Student: This site on a glycolipid-binding domain-containing protein from Actinomycetota poses a chemical problem: its strands expose hydrophobic side chains among charged ones, beside an acidic loop. How does a 65-residue minibinder cover such a mixed surface?

Target: MTTPLTAFPADGYTARWQTWDGDGDETVTLRWENEGWTALGEVTRERVSYVLRLTATWQVTQFLLFRDQDEPDLWLGTDGAGRWGEVNGAHRPDLDGCSVLDLGCTPFTNTLPIRRLTLDVGDGADITAAVVDVETLGVAPVKQRYEHLAPQRWRYSNLDSGFSTEIAVDEYGLVHDYPEEFRRV

Starting binder: RREYLSRIIRRGAGFADSEVAREVILRHLRKKFTAEEILEEAERLDPNDENSREFKEWLRENLGQ

This is the structural model for those sequences.
Amino acid sequence: MTTPLTAFPADGYTARWQTWDGDGDETVTLRWENEGWTALGEVTRERVSYVLRLTATWQVTQFLLFRDQDEPDLWLGTDGAGRWGEVNGAHRPDLDGCSVLDLGCTPFTNTLPIRRLTLDVGDGADITAAVVDVETLGVAPVKQRYEHLAPQRWRYSNLDSGFSTEIAVDEYGLVHDYPEEFRRV
Amino acid sequence: RREYLSRIIRRGAGFADSEVAREVILRHLRKKFTAEEILEEAERLDPNDENSREFKEWLRENLGQ
């Protein structure tokens, strides 16, 4: 039995995190527009800004990343059926089957599977995420597992690397504590 | 420089359903380009594409044309 996650207010929501060592921070602003959410993330340590377009059910449809460099951008889109493409319309078959997008420089994208999987406490699921490397602009599929351990605690595992950690979340499913990486402020 | 501007303008046209995304794109462009340069490049968008027409008009309104 699982308590439903709280719906974000339609007039907007802002969340802030600090890096564990205090050398950077992030602000994410959520806005409801055109039957979906837009998340704008500003990440100071990596000097990136990103935009995620999300459906009402938190499915990614478009992603845009700007870096503080001369040609500092990436655009990905998806048709919602697990097919992904770049700005020129070229299909990325290597990303077929990815269900979420993941940026290592922010805890915000961990909320995507948490809200989408709707797992009861005690359950887990394997997914494949399109993981973006903000230093190279490379995007690659990574196998991940999310386990719902308690109402506000999840275990995240990178099944390709073996990394695993427990994440505390708030009533929205936004990360509160991500040990050694981020804390909510 | 010109190729980068063209690429980002076309991406802006592709974000038809998000004013937040358009604002972010414009702020990013204004760090490197003048309003005149941005509007000149926007004139090269496909006039038969509805999203491109809408983005061009949005840029005109937001750049004080």
């Amino acid at each position: 039995m699982t308590t439903p996650l709280t719906a974000f207010p339609a007039d907007g929501y802002t969340a802030r995190w600090q890096t564990w060592d205090g050398d950077g921070d992030e602000t994410v602003t959520l806005r409801w527009e055109n039957e979906g959410w837009t998340a704008l993330g500003e990440v100071t340590r990596e000097r990136v800004s990103y935009v995620l377009r999300l459906t009402a059910t938190w499915q990614v449809t478009q992603f845009l990343l700007f870096r503080d460099q001369d040609e500092p951008d990436l655009w990905l889109g998806t048709d919602g059926a697990g097919r992904w493409g770049e700005v020129n319309g070229a299909h990325r078959p290597d990303l077929d089957g990815c269900s979420v997008l993941d940026l290592g420089c922010t805890p915000f994208t961990n909320t995507l599977p948490i809200r989408r999987l709707t797992l009861d406490v005690g359950d887990g699921a394997d997914i494949t995420a399109a993981v973006v490397d903000v230093e190279t602009l490379g995007v690659a599929p990574v196998k991940q597992r999310y386990e719902h351990l308690a109402p506000q605690r999840w275990r995240y595992s990178n099944l390709d690397s073996g990394f695993s950690t427990e994440i505390a979340v708030d009533e929205y499913g936004l990360v509160h504590d991500y040990p050694e990486e981020f804390r909510r402020v | 420089r010109r190729e980068y501007l063209s690429r980002i303008i076309r991406r802006g046209a592709g974000f038809a359903d998000s004013e937040v995304a358009r604002e972010v794109i414009l702020r990013h462009l204004r760090k490197k380009f003048t309003a005149e340069e941005i509007l000149e490049e926007a004139e090269r968008l496909d006039p038969n594409d509805e999203n491109s027409r809408e983005f061009k008009e949005w840029l005109r309104e937001n750049l004080g044309q």

Tutor: We can compare each variant with the parent sequence, meaning the best design so far. All structures and binding effects here come from computation, not measurement.

Student: Is this binder improved by Ile8→Val + Arg11→Asn + Asp17→Asn?

Tutor: It appears so in the predictions, making this the parent sequence. In helix 1, position 8 switches from target Phe66 to Trp75, while Asn11 trades a salt bridge with target Asp73 for a hydrogen bond to Asn88. Loop residue 17 loses its bridge to target Arg53. Neither charge pair seems essential.

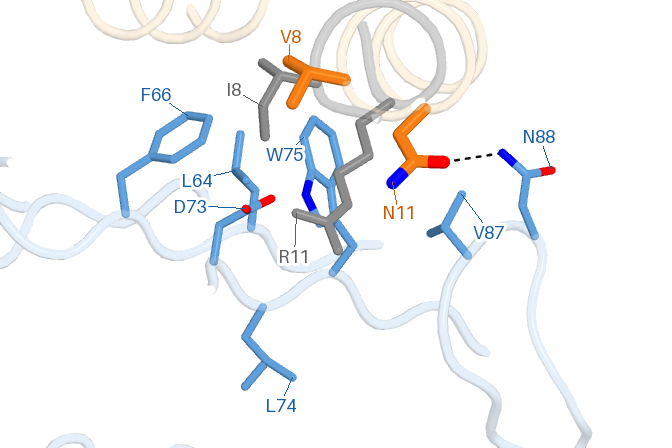
Arg11→Asn and Ile8→Val near target Phe66, Asp73, Trp75 and Asn88, with old side chains gray, new ones orange and target residues blue. Dashes in these pictures mark polar contacts in a single prediction; the text follows the consensus of the predictions, so the two can differ.

Student: Would Tyr4→Phe + Arg7→Ser + Asn17→Leu make the binder better?

Tutor: Probably not; it looks far worse. Helix 1 loses both Tyr4's hydrogen bond and Arg7's salt bridge to target Asp73, and Leu17 loses the backbone hydrogen bond to target Asn34. Leaving that carboxylate with fewer partners may be costly.

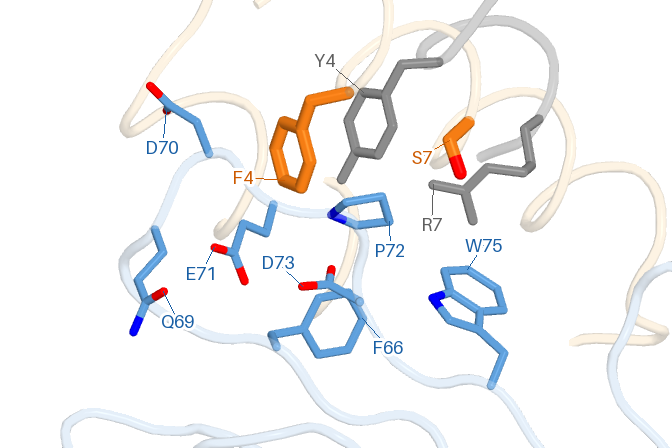
Tyr4→Phe and Arg7→Ser near target Glu71, Pro72 and Asp73.

Student: Is Tyr4→Phe + Gly12→Gln + Glu19→Phe an upgrade?

Tutor: No, a large predicted downgrade. Without a hydroxyl, Phe4 again cannot hydrogen-bond to target Asp73 and rests on Glu71. Gln12 finds no lasting partner, while Phe19, in helix 2, keeps the backbone bond to target Glu33.

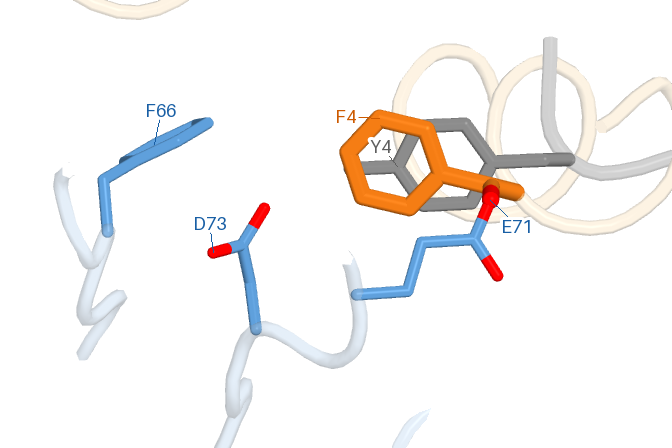
Tyr4→Phe near target Phe66, Glu71 and Asp73.

Student: How does Asn11→Glu + Phe15→His + Asn17→His look for binding?

Tutor: Poor; predicted binding deteriorates sharply. Phe15, in helix 1, lies across target Arg53, Gln62, Phe63, Leu64 and Trp75. Histidine hydrogen-bonds to Gln62 but leaves Arg53 and Phe63, suggesting that a smaller, polar ring covers this patch poorly. Glu11 and His17 lose hydrogen bonds to target Asn88 and Asn34, respectively.

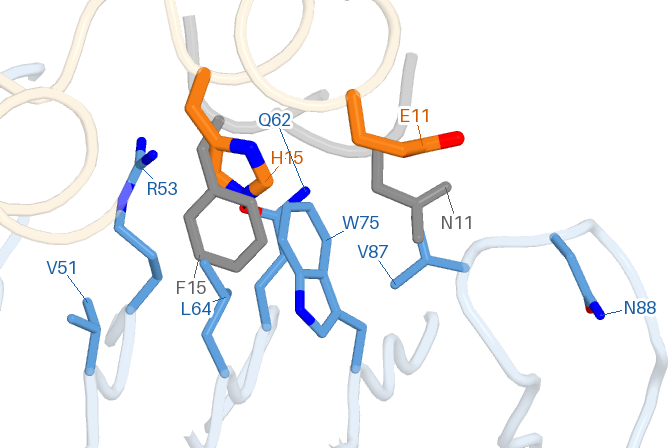
Phe15→His and Asn11→Glu near target Gln62, Leu64, Trp75 and Asn88.

Student: In what direction, if any, would Gly14→Val + Asn17→Pro + His28→Arg move binding?

Tutor: Steeply downward, by prediction. Val14 and Pro17 lose backbone hydrogen bonds to target Gln62 and Asn34. Arg28, in helix 2, reaches the target's acidic loop, but the binder shifts and its Asn11 leaves target Trp75 and Val87. Branched valine or rigid proline may strain the backbone.

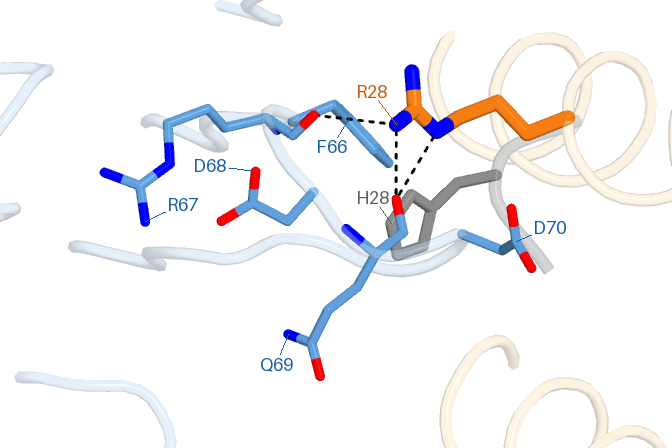
His28→Arg near target Phe66, Arg67, Gln69 and Asp70.

Student: Describe the change in predicted affinity resulting from Val8→Asn + Gly12→Val + Gly14→Ser.

Tutor: Predicted affinity falls. Asn8 exchanges packing against target Trp75 for a hydrogen bond to Asp73, Ser14 adds bonds to target Gln62 and Trp75, and Val12 has no stable partner. These gains may not repay the lost packing and binder Asn11's separation from target Val87 and Asn88.

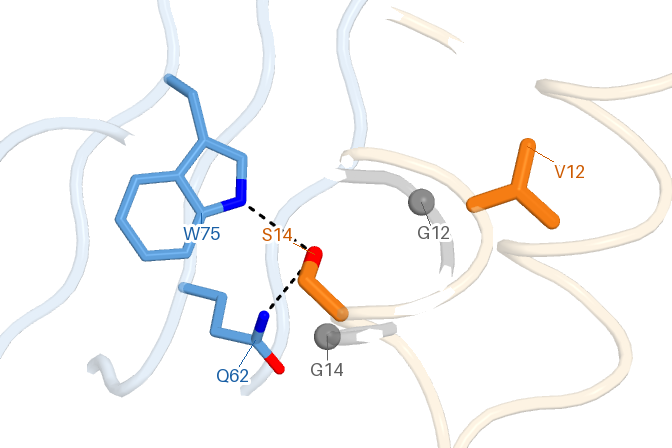
Gly14→Ser and Gly12→Val near target Gln62 and Trp75.

Student: Is the binder improved by Ile25→Val + Arg27→Lys + His28→Lys?

Tutor: It appears not; modelled binding worsens greatly. Along helix 2, Val25 keeps target Phe66 but loses Leu64 and Trp75, and Lys27 drops the salt bridge to target Glu42. Lys28 gains one to target Asp73, though binder Tyr4 stops packing there. The contacts don't single out a cause.

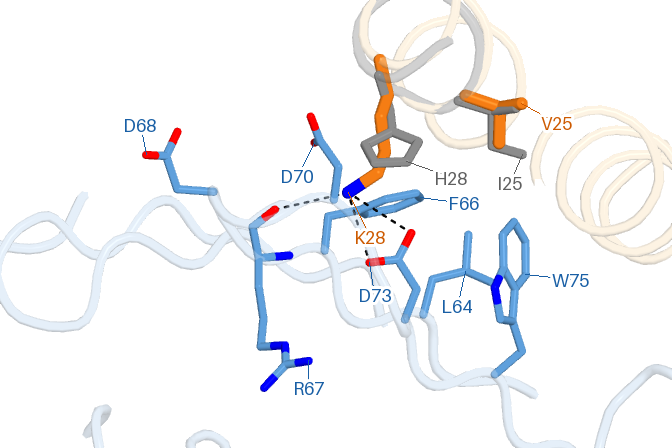
His28→Lys and Ile25→Val near target Leu64, Phe66, Asp73 and Trp75.

Student: Would Gly14→Ala + His28→Lys + Lys32→Phe make the binder better?

Tutor: Probably, yes, and this becomes the parent sequence. Where histidine only touched target Phe66, Lys28 also contacts Asp70, hydrogen-bonds to Gln69's backbone and pairs with Asp73. A flexible cation plausibly suits this acidic loop. Phe32 replaces a hydrogen bond to target Gln69 with packing against Gln69 and Asp70, and Ala14 preserves the backbone bond to target Gln62.

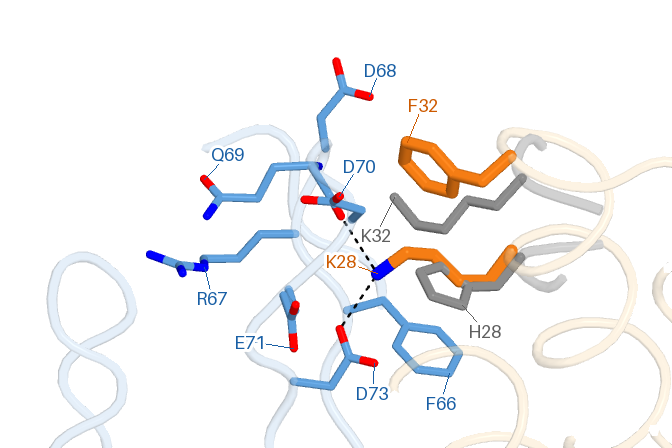
His28→Lys and Lys32→Phe near target Phe66, Gln69, Asp70 and Asp73.

Student: Is Arg1→Ser + Ile25→Val + Trp58→Phe an upgrade?

Tutor: Yes, a predicted upgrade, and the new parent sequence. Val25 loses target Leu64 but this time retains both Phe66 and Trp75, while binder Arg27 gains a hydrogen bond to target Ser49. Ser1 only grazes target Glu71, and position 58, in helix 4, stays off the interface, so the contacts leave the gain largely unexplained.

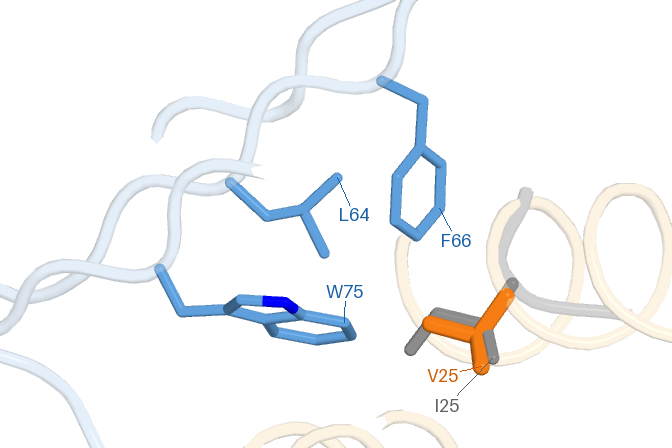
Ile25→Val near target Leu64, Phe66 and Trp75.

Student: How does Arg10→Ile + Glu19→Asp + Val20→Phe look for binding?

Tutor: Poor; computed binding deteriorates greatly. Ile10 loses the backbone bond to target Asn88, and the shorter Asp19 loses the salt bridge to target Arg31. Phe20 adds contact with target Thr29, but its bulk may unsettle the fit, since binder Phe15 leaves target Phe63 and Val87.

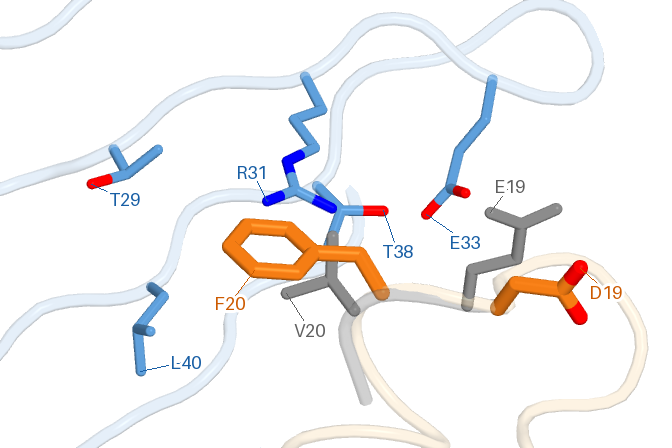
Val20→Phe and Glu19→Asp near target Thr29, Arg31, Glu33 and Leu40.

Student: Which way, if any, would Tyr4→His + Arg27→Leu + Lys28→Phe move binding?

Tutor: Far downward, in the model. His4 still hydrogen-bonds to target Asp73 but loses tyrosine's packing along the acidic loop. Leu27 gives up target Glu42 and Ser49, and Phe28 retains only target Phe66. Removing two cations probably matches this acidic surface badly.

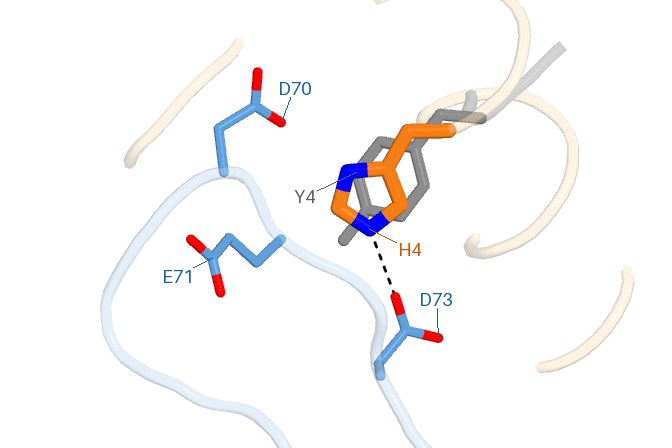
Tyr4→His near target Asp70, Glu71 and Asp73.

Student: Describe how predicted affinity changes with Asn11→Trp + Gly12→Arg + Ser18→Asn.

Tutor: Predicted affinity falls sharply. Trp11 still lies against target Trp75 and Val87 but loses the Asn88 hydrogen bond. Arg12 makes no lasting contact, and loop residue 18 moves its hydrogen bond from target Glu33 to Gln62. The larger side chains may disrupt well-placed polar links.

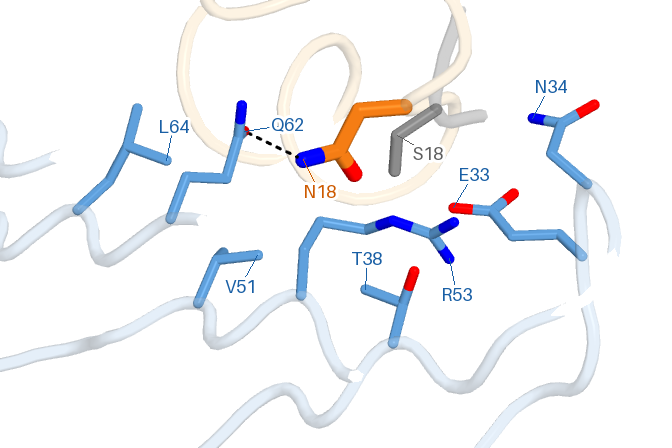
Ser18→Asn near target Glu33, Arg53 and Gln62.

Student: Is the binder improved by Tyr4→Trp + Phe15→Trp + Val20→Asn?

Tutor: It appears not; expected binding is much weaker. Of phenylalanine's broad footprint, Trp15 keeps only target Trp75, and Trp4 holds target Glu71 but loses Asp70 and Asp73. The bigger rings seem to fit less well, and Asn20's new hydrogen bonds to target Arg31 and Glu33 don't rescue the variant.

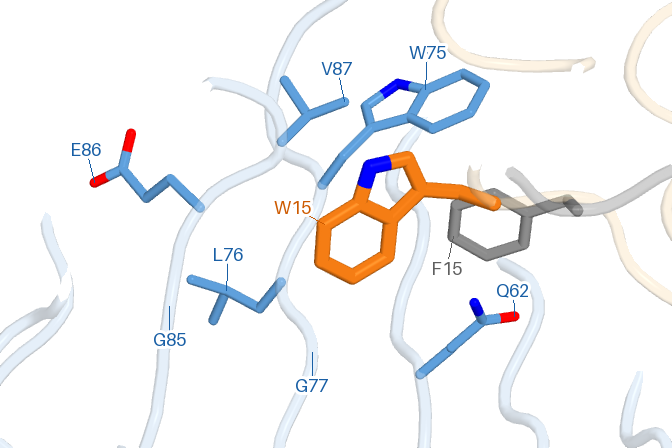
Phe15→Trp near target Gln62, Trp75 and Val87.

Student: Would Arg27→Lys + Lys28→Arg + Lys31→Ala make the binder better?

Tutor: Probably not; it looks about unchanged, so the parent sequence stays. Positions 27 and 31 lose salt bridges to target Glu42 and Asp68, while Arg28 keeps the bridge to target Asp73 and bonds to the nearby backbone. The lost pairs may be dispensable, or Arg28 may compensate.

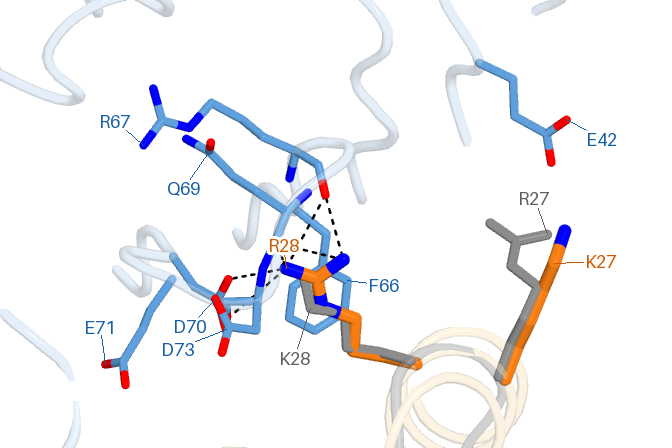
Lys28→Arg and Arg27→Lys near target Glu42, Phe66, Asp70 and Asp73.

Student: Is Asn11→Ile + Ser18→Thr + Val25→Tyr an upgrade?

Tutor: No, a major downgrade in predicted binding. Thr18 keeps the hydrogen bond to target Glu33, but Ile11 loses target Asn88 and Trp75, and Tyr25 exchanges Trp75 for target Leu64. Binder Val8 also leaves Trp75, so uncovering that ring is a plausible cause.

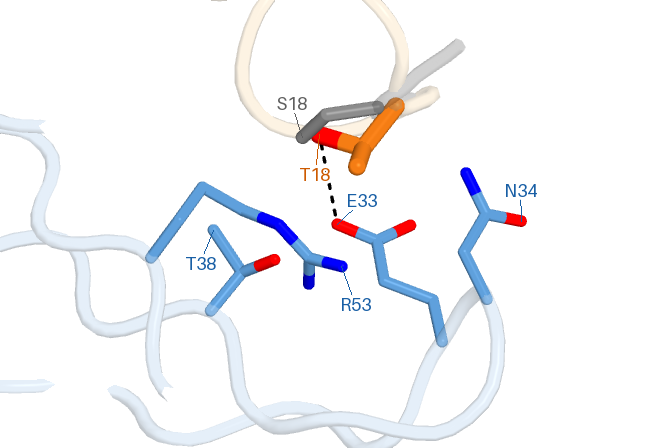
Ser18→Thr near target Glu33, Asn34 and Arg53.

Student: How does Ala14→Arg + Phe15→Asn + Asn17→Tyr look for binding?

Tutor: Poor; modelled binding drops steeply. Small, polar Asn15 touches only target Leu64, probably leaving the hydrophobic patch underfilled. Arg14 and Tyr17 find other contacts but lose their backbone bonds to target Gln62 and Asn34.

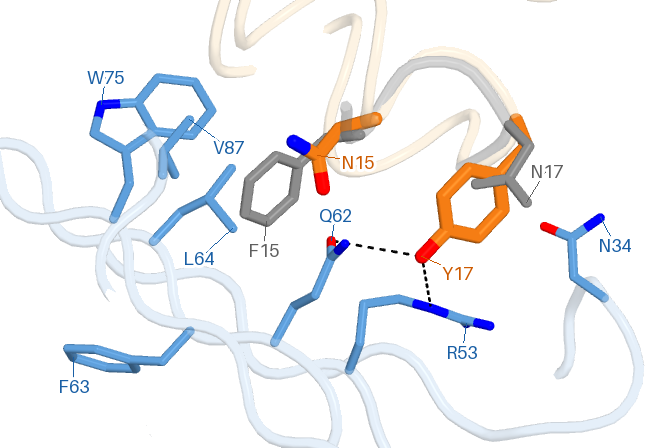
Phe15→Asn and Asn17→Tyr near target Asn34, Gln62, Leu64 and Trp75.

Student: Which design comes out best overall?

Tutor: The one carrying Arg1→Ser + Ile8→Val + Arg11→Asn + Gly14→Ala + Asp17→Asn + Ile25→Val + His28→Lys + Lys32→Phe + Trp58→Phe. It is predicted to be far better than the start, with a confidently modelled interface.

Final binder: SREYLSRVIRNGAAFANSEVAREVVLRKLRKFFTAEEILEEAERLDPNDENSREFKEFLRENLGQ

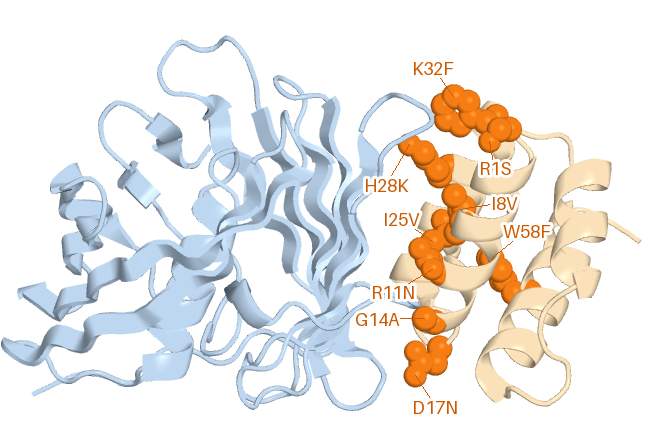
The final complex, with the target pale blue, the binder pale orange and side chains that differ from the start as orange spheres.

Student: What does this target want from a binder?

Tutor: The substitutions come in groups, so individual preferences are inferences. The predictions favor moderately sized hydrophobic side chains over the strands: Phe15 on target Leu64 and Trp75, and valines at binder positions 8, 20, 24 and 25, together covering target Leu40, Phe66 and Trp75. At the acidic loop, they favor Tyr4 and lysine or arginine at binder position 28, both engaging target Asp73, with binder Phe32 alongside. Compact polar residues Asn11, Asn17 and Ser18 supply hydrogen bonds to target Asn88, Asn34 and Glu33, while small Ala14 keeps its backbone bonded to target Gln62.

On the binder, the predictions argue against replacing Tyr4 or Phe15, even with other aromatics, removing both cations at 27 and 28, or putting bulky residues at 11, 12, 14, 20 or 25. They also disfavor gaining hydrogen bonds at the expense of hydrophobic coverage.